Reshaping a nanobody against a DnaA domain protein

Our target is the chromosomal replication initiator DnaA C-terminal domain-containing protein from Sphingobacterium: MTKQQIIAKVAEVLGFSVDELLTKGRKTDVVYARYITMSILRVEGFSDNDIADVFTQWTLNNIANHCREVFDSLISYNRKFKDMYLKAAKAVEDLDDEIQNEKKSA

Our starting nanobody, numbered sequentially along its chain, is: EVQLVESGGGLVQPGRSLTLSCAASGFSFRYAETGWYRQAPGKQRELVAAIFGVSTNYADSVKGRFTISRDNAKNSIYLQMNSLRPEDTALYYCAAGDYSRGLEYWGQGTQVTVSS

Structure prediction before any mutation:
């Protein structure tokens, strides 16, 4: 899976555009979706540099430190945030399965 | 079928270290809320450490001494236990939540005994 495929799937399943995720904004749910997207990219093996290449309005230091700290805090206590993360993670897992099946059929 | 298999337990002296491992088959850890729990005889099972995505959480009694990690390529989680104390003596279990099925999976446990 590419970074672009993951970002698009997370945006779709959480109800946002890719542009909303990649542009600074103050809507709480978009901010949550952004932290979730960064975390999923890390789980899929993308580095903080790889993330910064797409989230160009954030510094590498912010991505590597602040964004991780906020995710760690929210995932520990915020039920809505955890539900959003689990929904997005499931969708990314399903996308990976779809991509692998298409490769077998091709 | 899902299997979680713990290893690395044993008898050690206070102040020493152990590394516990848990390997999963039939289930992927990378998106799961997973962790280590422990139960001493006559006590309730308690959370020791959890990992969920890239986020970790620890019981207060083990913070600074224990470290949880995950290796996605090996589909395994680990618990590095340093500065072991007699009160860490327990049966240690690996556990994971399967969000898509609403199920929890548990290993059979590995014994850790800290004694002189």
């Amino acid at each position: 899976m590419t970074k672009q495929q993951i970002i698009a799937k997370v945006a779709e399943v959480l109800g946002f555009s890719v542009d909303e995720l990649l542009t600074k904004g103050r809507k709480t749910d978009v901010v949550y979706a952004r932290y979730i997207t960064m975390s999923i990219l890390r789980v899929e093996g993308f580095s903080d540099n790889d993330i910064a290449d797409v989230f160009t309005q954030w510094t590498l230091n912010n991505i590597a430190n602040h964004c991780r700290e906020v995710f760690d805090s929210l995932i520990s206590y915020n039920r809505k945030f955890k539900d959003m993360y689990l929904k997005a993670a499931k969708a990314v897992e399903d996308l990976d399965d779809e991509i692998q099946n298409e490769k077998k059929s091709a | 079928e899902v299997q979680l298999v713990e290893s690395g337990g044993g008898l050690v002296q206070p102040g020493r270290s152990l590394t516990l491992s848990c390997a999963a088959s039939g289930f992927s850890f990378r998106y799961a809320e997973t962790g280590w729990y422990r139960q001493a005889p006559g006590k309730q099972r308690e959370l020791v450490a959890a990992i969920f995505g890239v986020s970790t959480n620890y019981a207060d009694s083990v913070k600074g001494r224990f470290t949880i990690s995950r290796d996605n390529a090996k589909n395994s989680i680990y618990l590095q236990m340093n500065s072991l104390r007699p009160e860490d003596t327990a049966l240690y279990y690996c556990a994971a939540g399967d969000y898509s099925r609403g199920l929890e999976y548990w290993g059979q446990g590995t014994q850790v005994t800290v004694s002189s």

Every structure and binding change here comes from computational prediction, and none has been measured.

We begin with S28R in the binder's CDR1 loop and Y99H in CDR3. S28 only grazes the target's E93, while Y99 rests against the target's L86. Judged against the starting design, this mutant's predicted hold is firmer. R28 forms salt bridges with target E93 and D97, and H99 keeps the leucine contact. A long, positive side chain plausibly suits that acidic patch, though either replacement could contribute. Both carry forward into our best design so far, the incumbent.

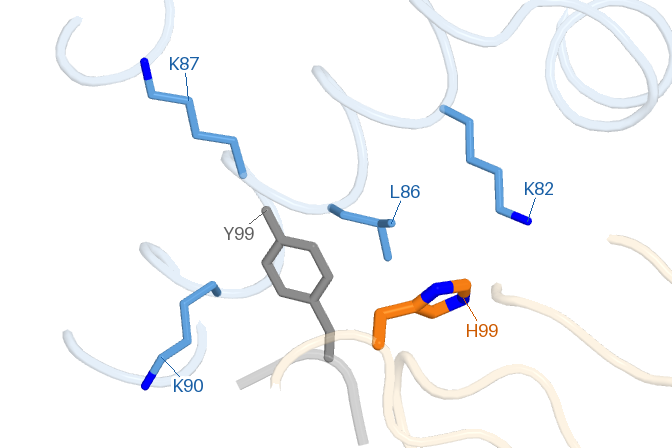
Here is Y99H near target K82, L86, K87 and K90, with the old side chain gray, the new one orange and target residues blue. Here and below, any dashes link polar atoms that lie close in one sampled model; the discussion ignores those that don't recur across predictions.

Next come S55N in CDR2 and H99Y. S55 hydrogen-bonds to target D72, and H99 touches target L86. Introduced into the incumbent, the pair produces a large loss in predicted binding. The mutant cannot be placed reliably, so we have no new contacts to read. Since the starting design accommodates Y99, suspicion leans toward the longer asparagine disturbing serine's hydrogen bond.

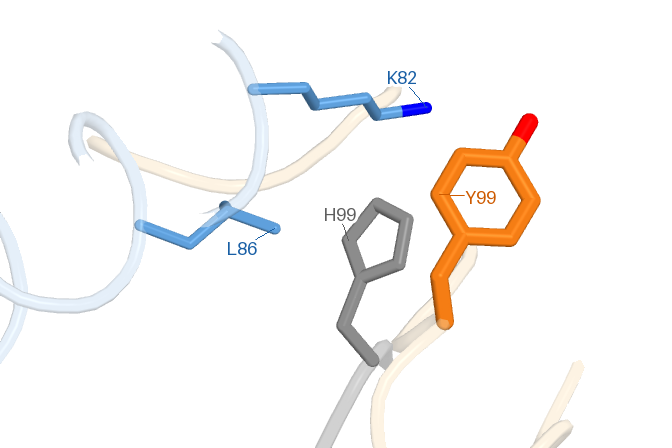
H99Y is laid onto the earlier design's pose, beside target K82 and L86.

Now consider Y31F with S55M. Y31 lies against target I40, V43, Y85, A89 and E93 and hydrogen-bonds to E44, while S55 bonds to target D72. In modelled binding, this is a step backward from the incumbent. F31 keeps a similar seat and M55 touches D72, but both hydrogen bonds vanish with the hydroxyls, a likely cost. Elsewhere, binder H99 gains contacts with target I75 and K82, while binder E33 loses its salt bridge to K82.

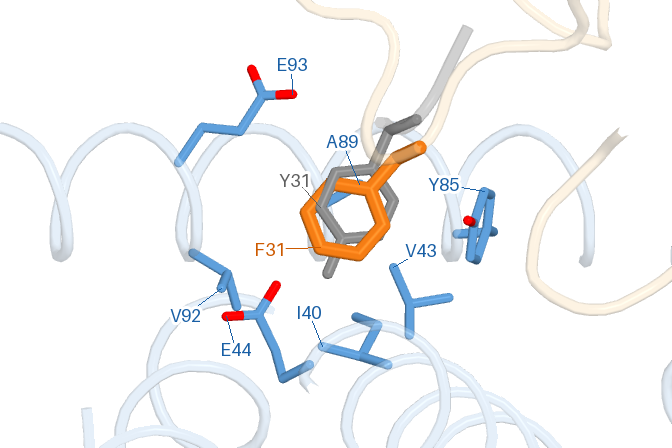
Y31F sits among target I40, V43, E44, Y85, A89, V92 and E93.

Take R30K with L103I. R30 leans on target V43 and forms salt bridges with E44 and D96; L103 has no lasting target contact. The pair is predicted to make a tighter binder than the incumbent. K30 keeps V43 and E44 but gives up D96, and I103 stays out of contact. Losing a salt bridge hardly explains a gain, so the reason remains open. Both replacements join the incumbent.

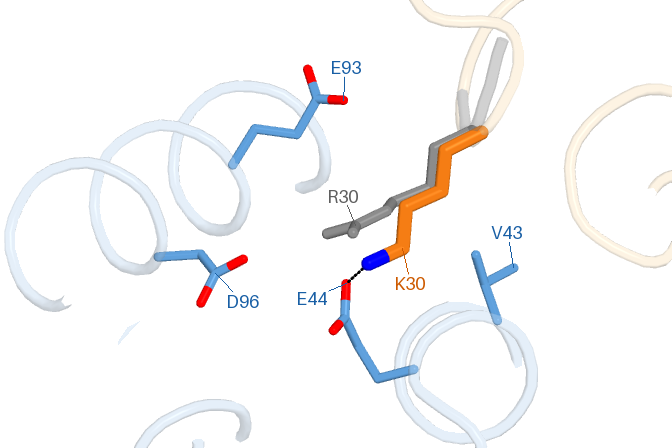
R30K appears with target V43, E44, E93 and D96.

We turn to F29L and S100D, where neither existing residue steadily engages the target. Following these replacements, the complex shows improved computed binding over the incumbent. L29 remains uninvolved, and D100 just brushes target K90. An acid near that lysine may help, or leucine may adjust the shape of CDR1, but the contacts offer little evidence. We carry both forward.

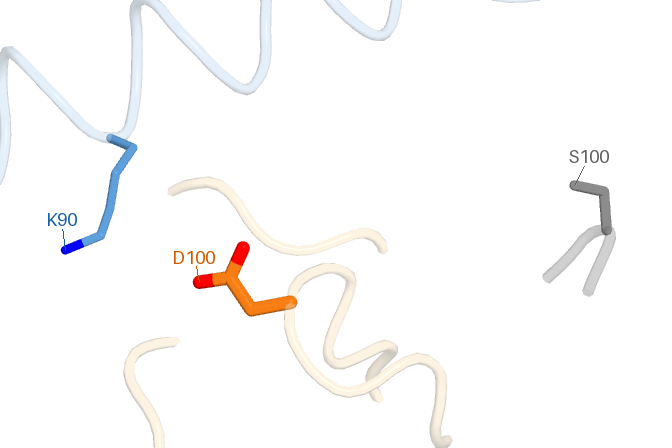
S100D is shown near target K90, with the old binder laid onto the new pose.

What about T56I and G102N? Again, neither old residue has a steady partner on the target. For predicted binding, the change is of little consequence. The new residues find no partners either, which probably explains the indifference. The incumbent stays.

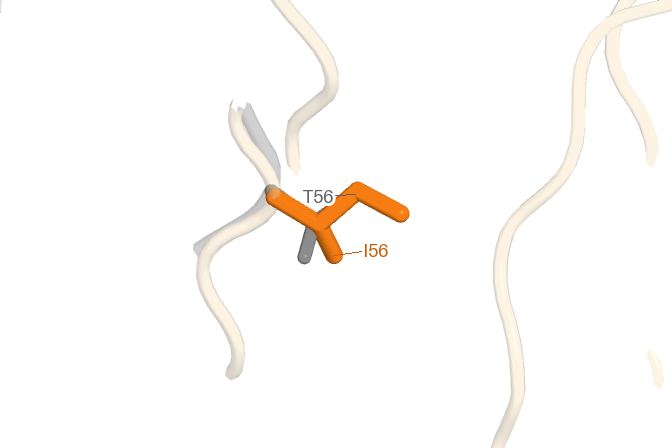
T56I has no target residue close enough to be drawn.

Now we pair K30R with V54I. K30 touches target V43 and bridges to E44, while V54 nestles against target R42 and V43. Judged against the incumbent, the modelled hold is far looser. R30 keeps lysine's partners, but I54 trades V43 for target F71 while retaining R42. The extra carbon may fit poorly there, although we cannot separate its effect from arginine's.

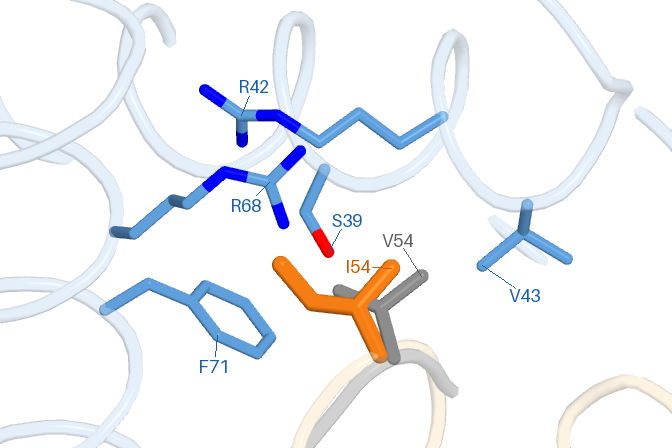
V54I is drawn with target S39, R42, V43, R68 and F71.

Next are K30Y and E33Y. K30 pairs with target E44 alongside V43, and E33 pairs with target K82. Introduced into the incumbent, the tyrosines produce a steep loss in expected binding. No trustworthy arrangement of the complex emerges. A reasonable inference is that bulky, neutral rings cannot stand in for two complementary charges.

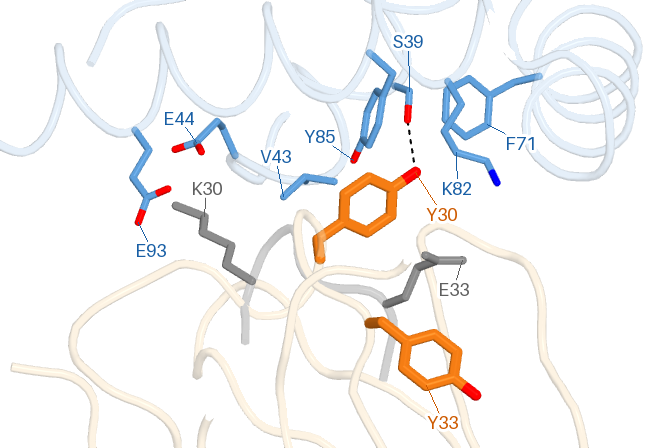
K30Y and E33Y appear with target residues including V43, E44 and K82.

Consider R28S with K30R, restoring two starting residues. R28 bridges to target E93 and D97, and K30 to target E44. In predicted binding, this is a step backward from the incumbent. S28 manages a hydrogen bond to E93, and R30 regains target D96. Losing the salt bridges at position 28 probably hurts, and the recovered bridge does not rescue the pair.

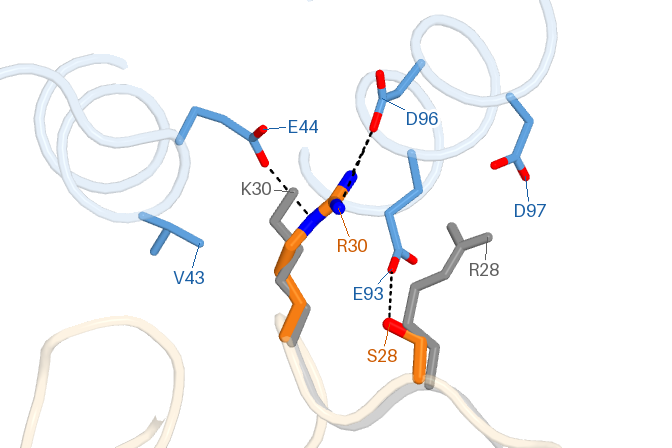
K30R and R28S are shown with target V43, E44, E93, D96 and D97.

Here K30R comes with H99R. K30 meets target V43 and E44, and H99 rests on target L86. The prediction is a much looser binder than the incumbent. R30 retains those partners, but R99 leaves L86 and only skims target K82. Binder D98 gains salt bridges to target R79 and K82, so notice that extra charge pairs guarantee nothing. The lost leucine contact may matter more.

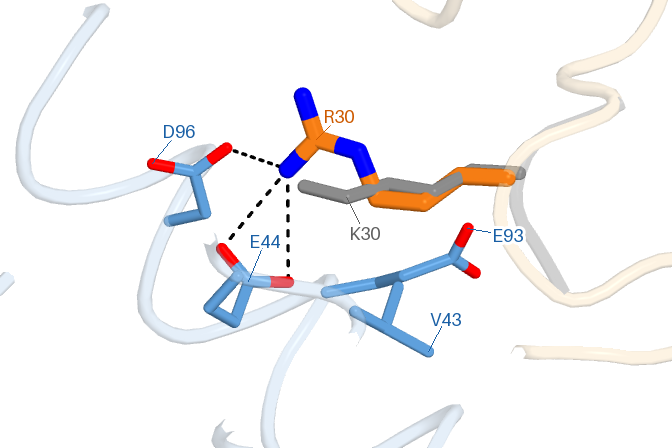
K30R is seen beside target V43, E44, E93 and D96.

We move to Y31R and H99W. Y31 occupies the patch around target I40, V43 and A89, bonding to E44, and H99 touches target L86. Following these replacements, the complex shows severely impaired computed binding relative to the incumbent. Its geometry is too uncertain to interpret. Arginine may put charge into a largely nonpolar seat, and tryptophan may be too bulky.

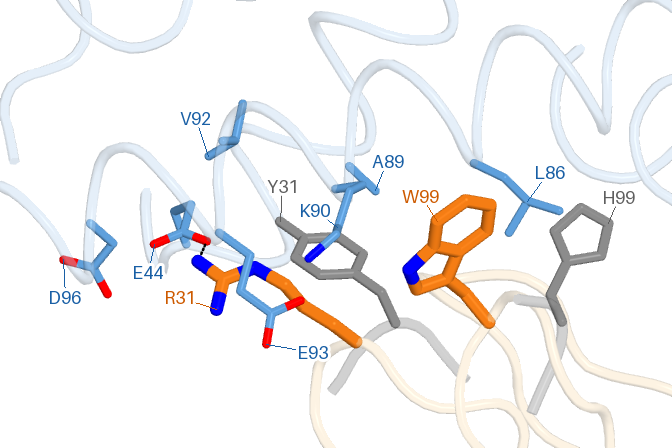
Y31R and H99W appear with target residues including E44, L86, A89 and E93.

Now try K30Y with H99Y, replacing the partners of target E44 and L86, respectively. For binding, the combination is predicted to be very harmful compared with the incumbent. There is no dependable placement to inspect. Tyrosine at 99 can reach L86, as we saw at the start, so removing the positive charge at 30 is a plausible contributor.

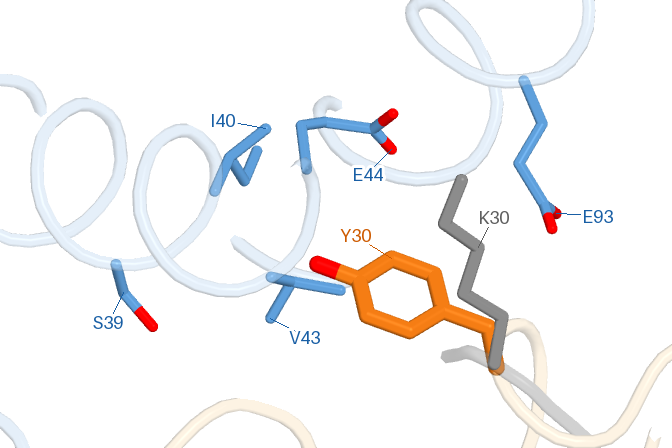
K30Y is overlaid on the earlier design's pose, near target S39, I40, V43, E44 and E93.

Take Y31R with D100I. Y31 sits in its patch beside target E44, while D100 lightly touches target K90. Against the incumbent, this mutant's expected hold is much looser. Its contacts cannot be assigned with confidence. Both mutants carrying R31 fare badly, which points toward losing the tyrosine, though neither tests that alone.

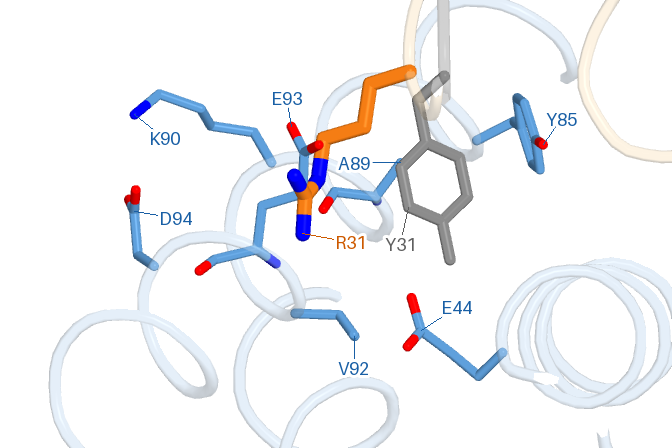
Y31R is laid onto the earlier design's pose, amid target residues including E44, Y85, A89 and E93.

Next we have Y31M and F52Y. Y31 spans target residues from I40 and E44 across to Y85 and E93; F52 lies against target I75, K82, Y85 and L86. Introduced into the incumbent, these produce a large drop in modelled binding. M31 loses Y85, E93 and the hydrogen bond to E44. Y52 gains a hydrogen bond to K82 but loses Y85 and L86. Poorer packing at both sites probably outweighs the new bond.

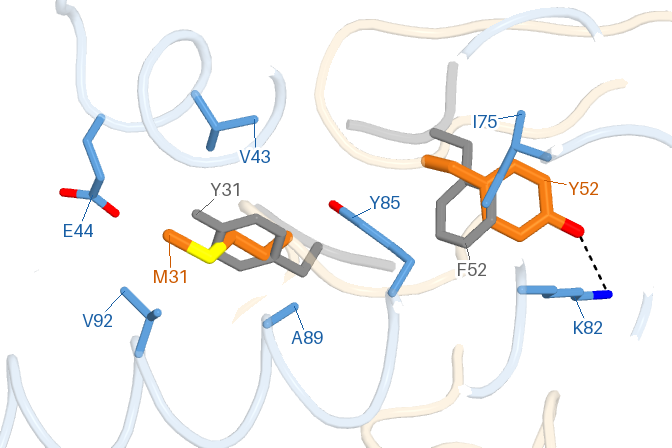
Y31M and F52Y are drawn with target residues including V43, E44, I75, K82 and Y85.

Consider R28A with E33R. R28 pairs with target E93 and D97, and E33 with target K82. In predicted binding, this is a long step backward from the incumbent. No convincing bound structure is available, but the chemistry suggests a reason: alanine cannot form salt bridges, and R33 would face a like charge.

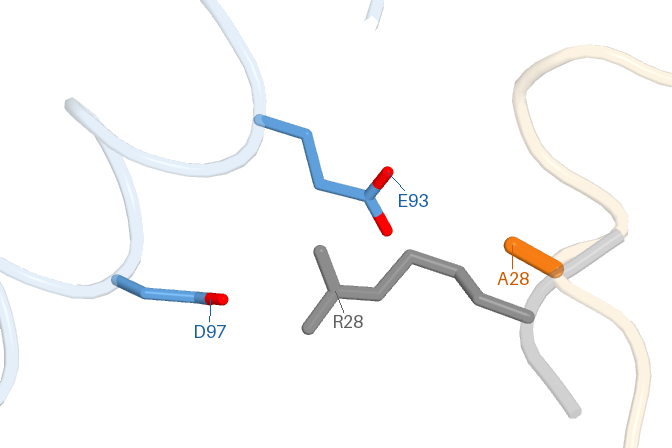
R28A is shown beside target E93 and D97.

Now come R28P and Y31L. R28 engages target E93 and D97, while Y31 reaches across to target I40, V43 and E44. These are expected to make a far looser binder than the incumbent. P28 has no stable contact, and L31 touches only target A89, K90 and E93, although binder K30 picks up a bridge to E93. Leucine presumably lacks the reach, and proline may also distort the loop.

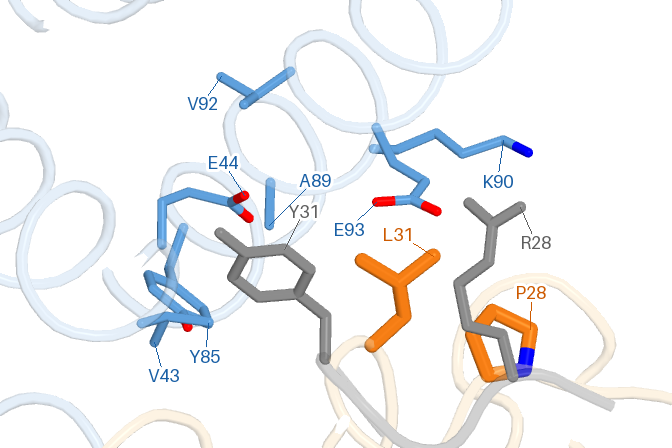
Y31L and R28P appear with target residues including V43, E44, A89, K90 and E93.

Our overall best therefore carries S28R, F29L, R30K, Y99H, S100D and L103I. It is predicted to bind far better than the start, with moderate confidence in the interface. Its sequence is: EVQLVESGGGLVQPGRSLTLSCAASGFRLKYAETGWYRQAPGKQRELVAAIFGVSTNYADSVKGRFTISRDNAKNSIYLQMNSLRPEDTALYYCAAGDHDRGIEYWGQGTQVTVSS

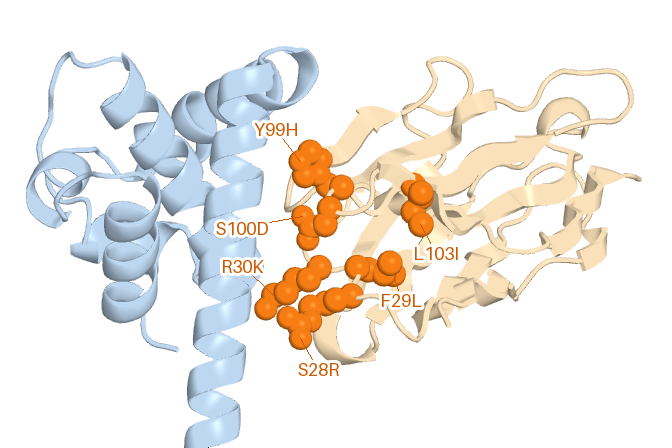
The whole complex shows the target in pale blue, the binder in pale orange and side chains changed from the start as orange spheres.

So what does this helical target surface want? The predictions favor matched charges around an aromatic core. The binder's R28 meets target E93 and D97, its K30 meets E44, and its E33 meets K82. In the core, they favor tyrosine at binder position 31, with its ring against target I40, V43, Y85 and A89 and its hydroxyl available to E44, and phenylalanine at 52 against target I75, Y85 and L86. Around these, they favor modest side chains on the binder: valine at 54 against target V43, serine at 55 bonding to target D72, and histidine at 99 on target L86.

Because the replacements come in pairs, each individual preference is an inference. With that caution, the predictions argue against removing or reversing those charges, exchanging either core ring, or enlarging the side chains at 54, 55 and 99, even when a new polar contact appears in return.